Engineer: What is the target, and where does the nanobody sit on it?

Analyst: It is a DUF995 domain-containing protein from Ruegeria, possibly just one domain of it. The site spans strands and loops, mixing tryptophans with charged side chains. Every structure and effect here is predicted, and none rests on a binding measurement.

Engineer: The target sequence is: MFLRVLLVNAAVVTVFTHGIAWADPKPRGAKAADPNRVVELYRGKTQIWKVCGGGLYYGTDGQASAWCRKHKHIVALGTWRVDRNARVCREITWHWPEGESIRSKSDGVVCIEHVVAPDGSIWRSWPDESEWWSMSGDRGLLKGDRFKAQKKRRARKMGLKL

The starting nanobody, numbered sequentially rather than by an antibody scheme, is: QVQLVESGGGLVQAGGSLRLSCAASGYTFRYYVVGWFRQAPGKEREGVAAMFVSSGLTLYADSVKGRFTISRDKGKNTVYLQMDSLKPEDTATYYCAAIPGSRMDSDDYHWGQGTQVTVSS

This is the structural model for those sequences.
Amino acid sequence: MFLRVLLVNAAVVTVFTHGIAWADPKPRGAKAADPNRVVELYRGKTQIWKVCGGGLYYGTDGQASAWCRKHKHIVALGTWRVDRNARVCREITWHWPEGESIRSKSDGVVCIEHVVAPDGSIWRSWPDESEWWSMSGDRGLLKGDRFKAQKKRRARKMGLKL
Amino acid sequence: QVQLVESGGGLVQAGGSLRLSCAASGYTFRYYVVGWFRQAPGKEREGVAAMFVSSGLTLYADSVKGRFTISRDKGKNTVYLQMDSLKPEDTATYYCAAIPGSRMDSDDYHWGQGTQVTVSS
């Protein structure tokens, strides 16, 4: 909840308000990113998903796995790759028990585009989106498999291999 | 710019129902996850329901599972939270949030202004 640097004066003490998240247009003069550079941004890292209390791991061997705390028994398994146009594409399938059986549901192929701005920064967007995000200050892609034990436990319970 | 506007809050007696709406101005449902959060006075904001837009997979906090249903109307760019069997402990300000698939994890969710839900005993 909150905003307001403008209130350098006295009223700022309060509380307020909300950060408004802004997406930027594609950087002027942006060019295709180097796929190898993009691989290194993602490989061996976990993208945190605060809305579900979990995240998605981009494995060093091209495997991908995801976990959400909000569902006691859910786990996703799949793959990721970077293509020659520097798209990071992943395809994961969610698994969870329902009664005596295991239910599965694919996310389909999800791709994220990457460009490099004239200042060398890498920016990403969903394909065909007008909204772009700088990857400077890599706060949501954390080194390591951050939910490894949680994912292994759930996968094992369902007879799935991670 | 993407704007989220919640509506449908109000005062309701325990056992009743409300349907919250979140209208997204903008081009499409291109977000990876959309969801509902709530915050009661003196408590931290907590996630209530989420939907993975591509798969349609829905997730719920244990406290609302079976009573609340998240859904969307892709044609109207609108996300709903149907809240049934409401309890006094469901009293809170409810916020919708959208997370673009291209963003890193951050505090920069697109948030609405919130809508108040009050459940009387």

What do Y32H, S55N, I99K and R103M do together?

Analyst: This mutant is predicted to bind worse, so the start remains the baseline. The original residues, spread over all three CDRs, touch the target's Trp49, Val51, Arg90, Asp107 and Trp133, among others. With no reliable pose for the mutant, the cause is unclear.

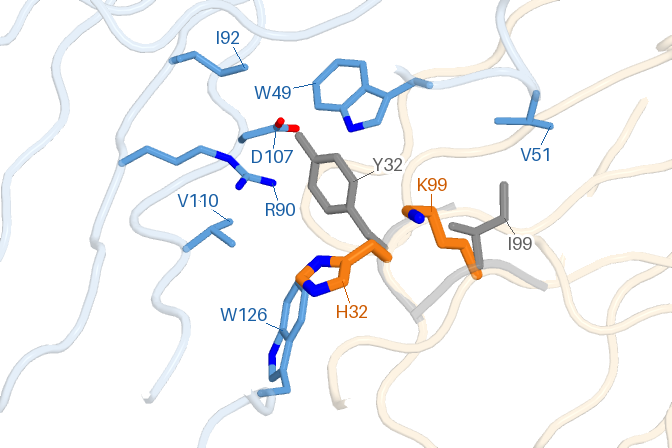
Y32H and I99K overlaid on the baseline pose near target Trp49, Val51 and Arg90, with old side chains gray, new ones orange and target residues blue. In every panel, a dashed line is a polar contact in that particular model; only those that persist from model to model count as bonds in the text.

Engineer: And S54N, L57I, S102A and D108F?

Analyst: They are predicted to bind far better and become the baseline. In CDR2, Asn54 gains a hydrogen bond to the backbone of target Asp107, while Ile57 keeps leucine's partners. In CDR3, Ala102 retains a backbone hydrogen bond to target Arg124 and adds packing against Trp126. Phe108 meets target Val51, where aspartate only grazed Ala21. More nonpolar contact may help, but the pose shifts and no edit is isolated.

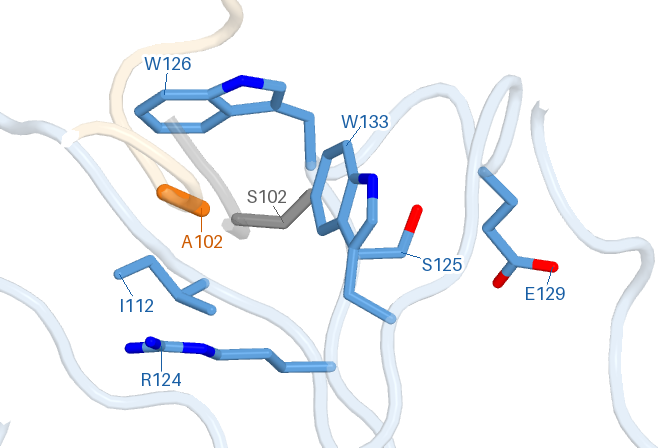
S102A beside target Arg124, Trp126 and Trp133.

Engineer: What about G101L in CDR3?

Analyst: It is predicted to be helpful and is carried forward. Glycine hardly reaches the target's Trp49 and Trp126, whereas leucine packs against Trp126, probably covering more of its nonpolar ring.

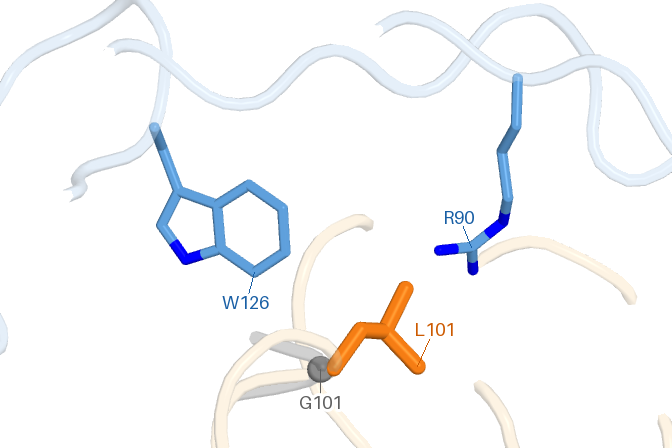
G101L beside target Arg90 and Trp126.

Engineer: How do G56K, I57T, R103L and S106G fare?

Analyst: The prediction is much worse binding, with no dependable pose. Binder Gly56 and Ser106 make little contact, Arg103 rests on target Trp133, and Ile57 on target Ile74, Trp94 and Trp96. Polar threonine may suit that greasy patch poorly, though any of the edits could be responsible.

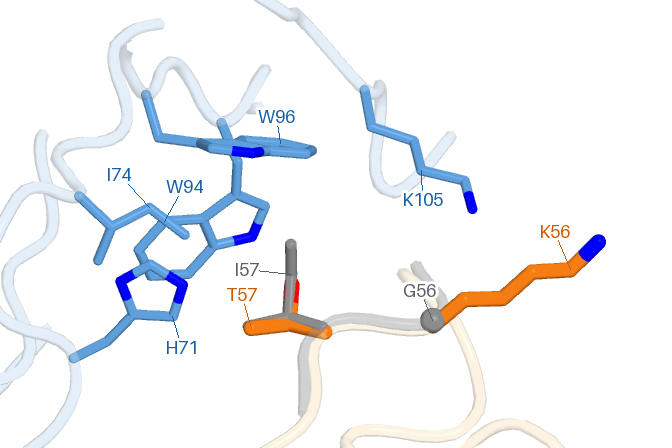
I57T and G56K overlaid on the baseline pose near target Ile74, Trp94 and Trp96.

Engineer: Suppose we make the reversions N54S, I57L, A102S and F108D.

Analyst: That is predicted to be very harmful. The pose moves, Leu57 lacks isoleucine's contact with target Trp96, and Asp108 loses target Val51. Ser54 and Ser102 form hydrogen bonds to target Asp107 and Trp133, but these apparently cannot replace the nonpolar packing.

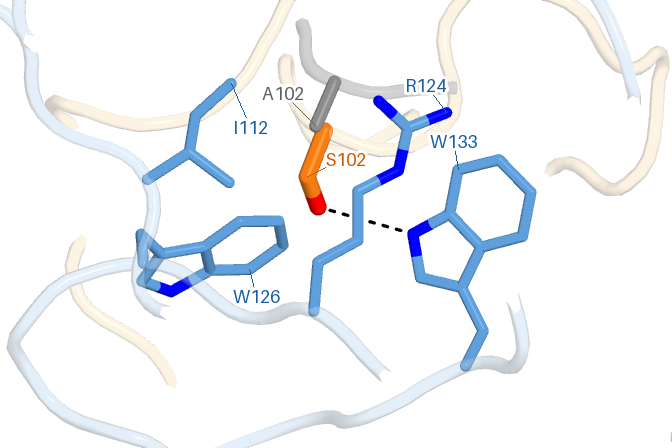
A102S beside target Arg124, Trp126 and Trp133.

Engineer: What happens with S55G alone?

Analyst: It is predicted to bind worse. This CDR2 serine hydrogen-bonds to target Asp107 and, through its backbone, to target Lys105. Glycine has no hydroxyl and only brushes that stretch, so the lost bonds likely explain it.

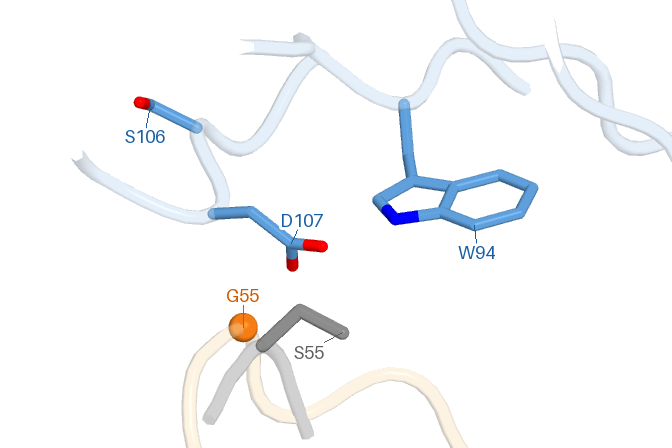
S55G beside target Trp94, Ser106 and Asp107.

Engineer: And M104H, in CDR3?

Analyst: A harmful edit, by prediction. In the baseline, methionine lies against the target's Trp49 and Val51 and shares a backbone hydrogen bond with Lys50. Histidine only skims the area around target Gly140, and the pose shifts, costing binder Asp105 its backbone bond to target Ile48. A flexible nonpolar chain seems to fit better than a polar ring.

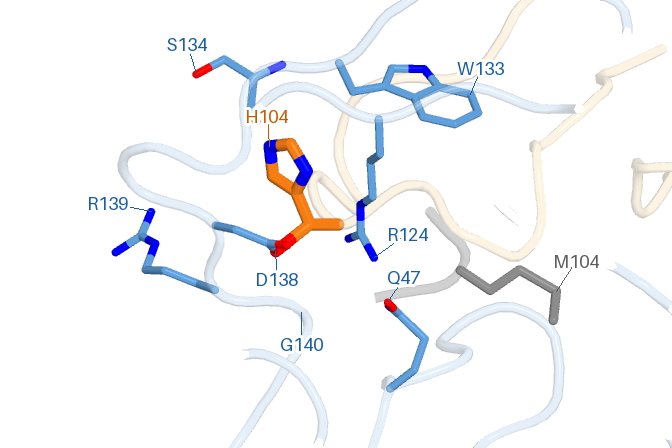
M104H near target Gln47, Arg139 and Gly140, with the old binder overlaid on the new pose.

Engineer: What of N54S, I57L, L101G and R103S?

Analyst: The mutant is predicted to bind far worse and has no trustworthy pose. It removes the side chains that let binder Leu101 and Arg103 lean on target Trp126 and Trp133. Undoing G101L plausibly contributes, but the accompanying edits blur its share.

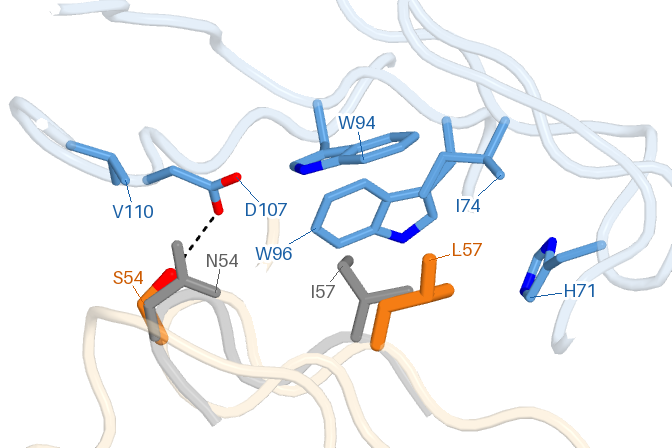
I57L and N54S near target Trp94, Trp96 and Asp107.

Engineer: How about S55H with I57F?

Analyst: Binding is predicted to be much worse. His55 touches target Trp94 but loses serine's hydrogen bond to target Asp107. Phe57 keeps isoleucine's partners and adds target His71, while binder Phe52 loses target Trp49. Two new rings may crowd CDR2 despite their added contacts.

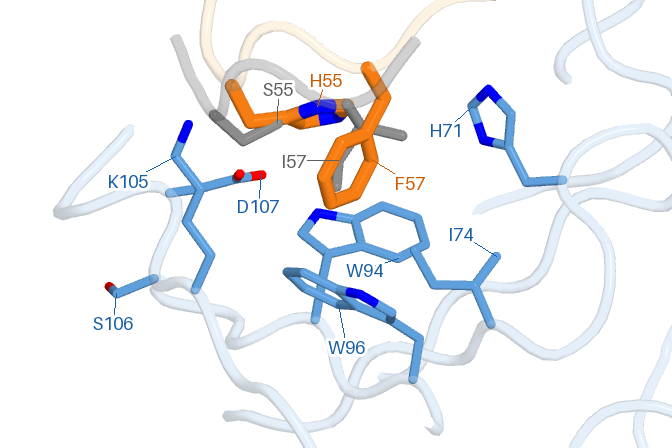
I57F and S55H among target His71, Trp94, Trp96 and Asp107.

Engineer: Does F108Y matter?

Analyst: It is predicted to be harmful. Either ring packs against target Val51, but binder Asp107 loses its salt bridge to target Lys50. The added hydroxyl may disturb this part of CDR3 indirectly.

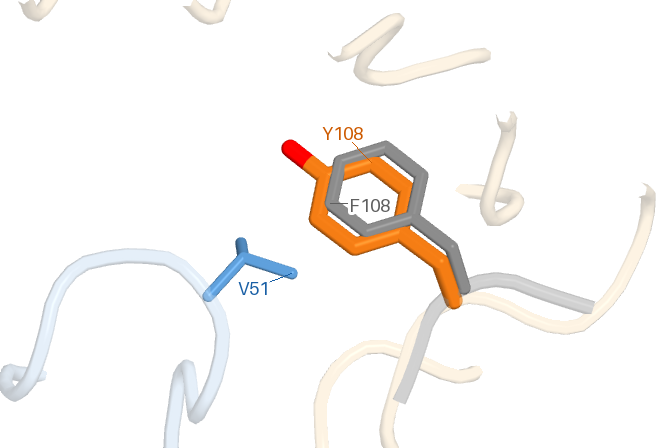
F108Y beside target Val51.

Engineer: What about T28S, I57D, L59I and P100E?

Analyst: They are predicted to bind far worse, with no credible pose. In the baseline, CDR1's Thr28 hydrogen-bonds to target Asp128, and CDR2's Leu59 lies against target Cys52, Lys70 and His71. Ile57 and Pro100 both rest on target tryptophans, so putting charges there is a plausible, unproven cause.

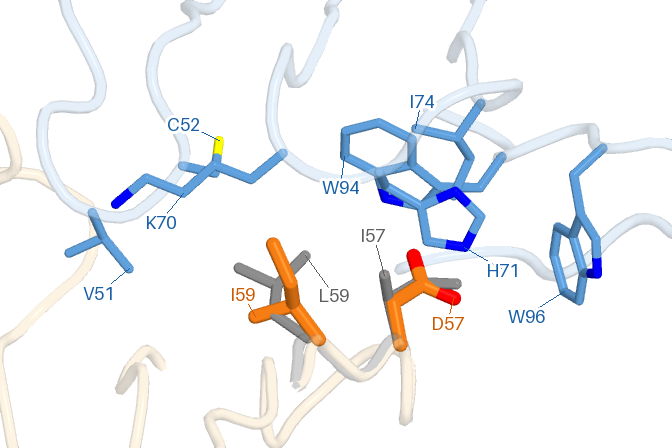
L59I and I57D overlaid on the baseline pose near target His71, Ile74 and Trp94.

Engineer: And F52I with M104W?

Analyst: This pair is predicted to be very harmful. In CDR2, Phe52 packs against target Trp49 and Cys68, whereas the smaller isoleucine scarcely reaches Cys68. Trp104 sits by target Arg139 and Gly140, giving up methionine's partners. Both edits abandon target Trp49, which may account for the drop.

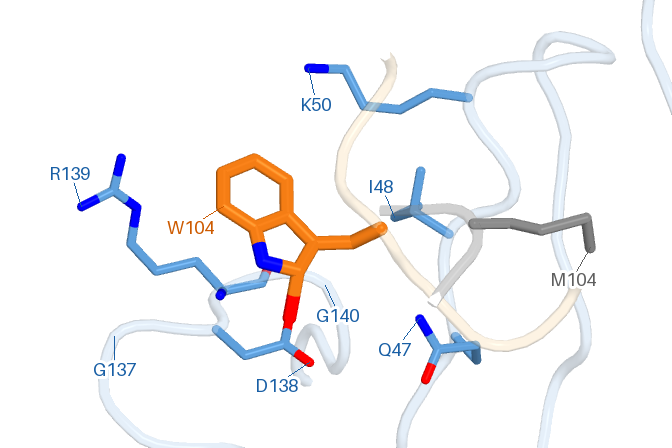
M104W near target Lys50, Arg139 and Gly140, with the old binder overlaid on the new pose.

Engineer: What comes of Y32G, S55R, R103H and D105E?

Analyst: Much worse binding is predicted, and the pose is uncertain. The edits remove the hydroxyls through which binder Tyr32 and Ser55 can bond to target Glu131 and Asp107. They also alter the CDR3 residues facing target Trp133 and Gly140, so the blame cannot be divided.

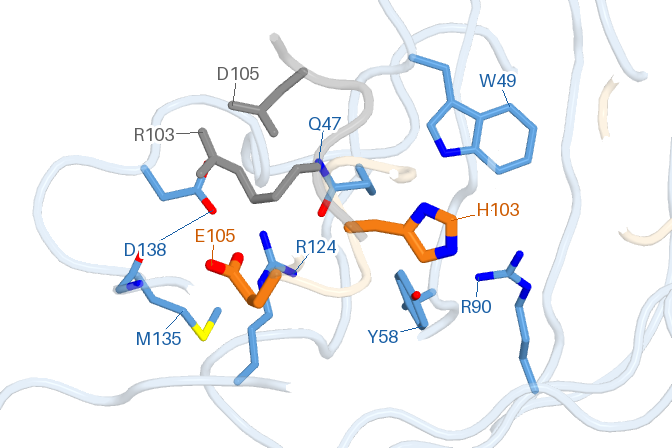
D105E and R103H overlaid on the baseline pose near target Gln47 and Arg124.

Engineer: And N54T, R103F, D105L and D107W?

Analyst: These are predicted to bind far worse, without a reliable pose. Three charged CDR3 residues turn hydrophobic, including the binder's Asp107, which pairs with target Lys50. Losing that salt bridge is one possible reason.

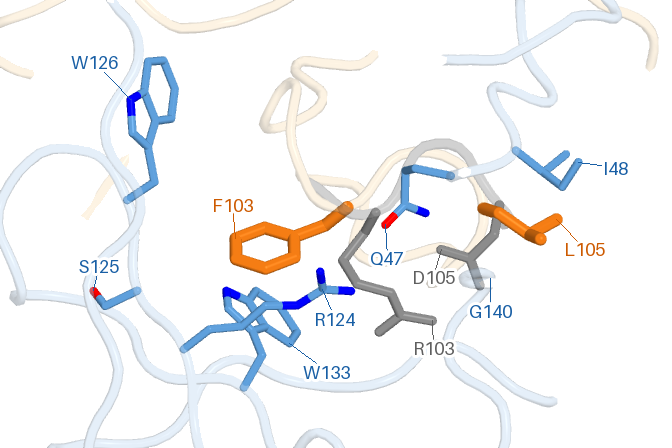
D105L and R103F near target Ile48, Arg124 and Trp133.

Engineer: What do F29L and F52W do?

Analyst: They are predicted to bind far better and form the new baseline. Position 29 in CDR1 has no lasting target contact either way. Trp52 keeps phenylalanine's partners and adds the target's Val51, Cys52, His71 and Trp94. Binder Tyr32 gains target Trp126 as Leu101 moves to target Val110. The larger ring probably fills the site better, though F29L could contribute indirectly.

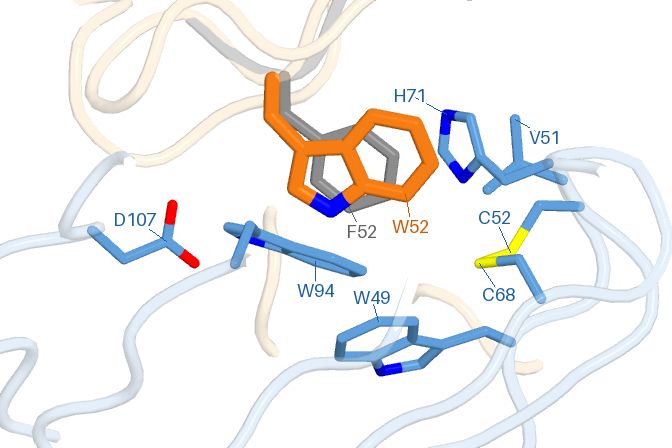
F52W among target Trp49, Val51, Cys68, His71 and Trp94.

Engineer: How do Y32W and Y109H compare?

Analyst: The prediction is that they are very harmful. Both binder tyrosines hydrogen-bond to target Glu131, with Tyr32 also bonding to target Trp126 and CDR3's Tyr109 to Trp133. Trp32 only grazes Glu131, and His109 lies against target Ala21. Binder Trp52 loses packing too, suggesting that this network steadies the wider interface.

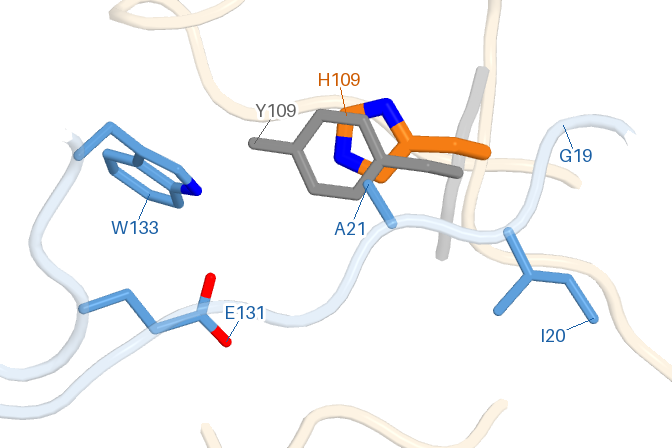
Y109H near target Ala21, Glu131 and Trp133.

Engineer: And P100A?

Analyst: It is predicted to bind far worse. Alanine still touches the target's Trp126 and Trp133, so the local contacts don't explain it. Proline may hold CDR3 in shape, since without it the binder's Tyr32 loses its bond to target Trp126, Trp52 loses Trp94, and Leu101 loses Val110.

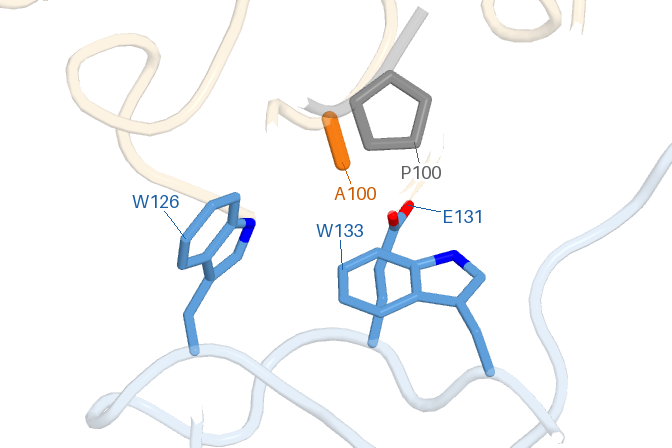
P100A beside target Trp126, Glu131 and Trp133.

Engineer: Which design comes out best overall?

Analyst: The one carrying F29L, F52W, S54N, L57I, G101L, S102A and D108F. It has a confidently modelled interface and is predicted to bind far better than the start. Its sequence is: QVQLVESGGGLVQAGGSLRLSCAASGYTLRYYVVGWFRQAPGKEREGVAAMWVNSGITLYADSVKGRFTISRDKGKNTVYLQMDSLKPEDTATYYCAAIPLARMDSDFYHWGQGTQVTVSS

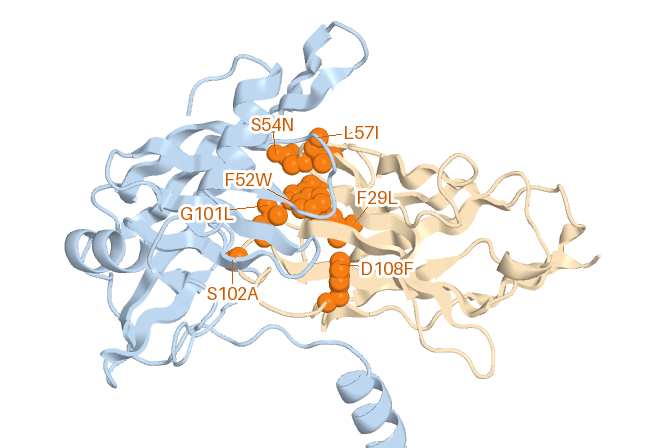
The final complex, with the target pale blue, the binder pale orange and side chains that differ from the start as orange spheres.

Engineer: So what does this target want from a binder?

Analyst: The predictions favor nonpolar side chains fitted to its tryptophans and their neighbors. In CDR2, that means a large aromatic at 52 against target Trp49 and Trp94, with isoleucine at 57 against Trp94 and Trp96. In CDR3, it means Pro100 and Ala102 on target Trp126 and Trp133, leucine at 101, flexible Met104 on target Trp49, and Phe108 on target Val51.

They also favor keeping the polar contacts: binder Ser55 to target Asp107, binder Asp107 to target Lys50, and binder Tyr32 and Tyr109 to target Glu131. Single edits argue against Gly55, Ala100, Gly101, His104 and Tyr108. Less certainly, because those edits come in groups, the predictions disfavor a smaller residue at 52, bulk at 55, and charge or an aromatic ring at 57.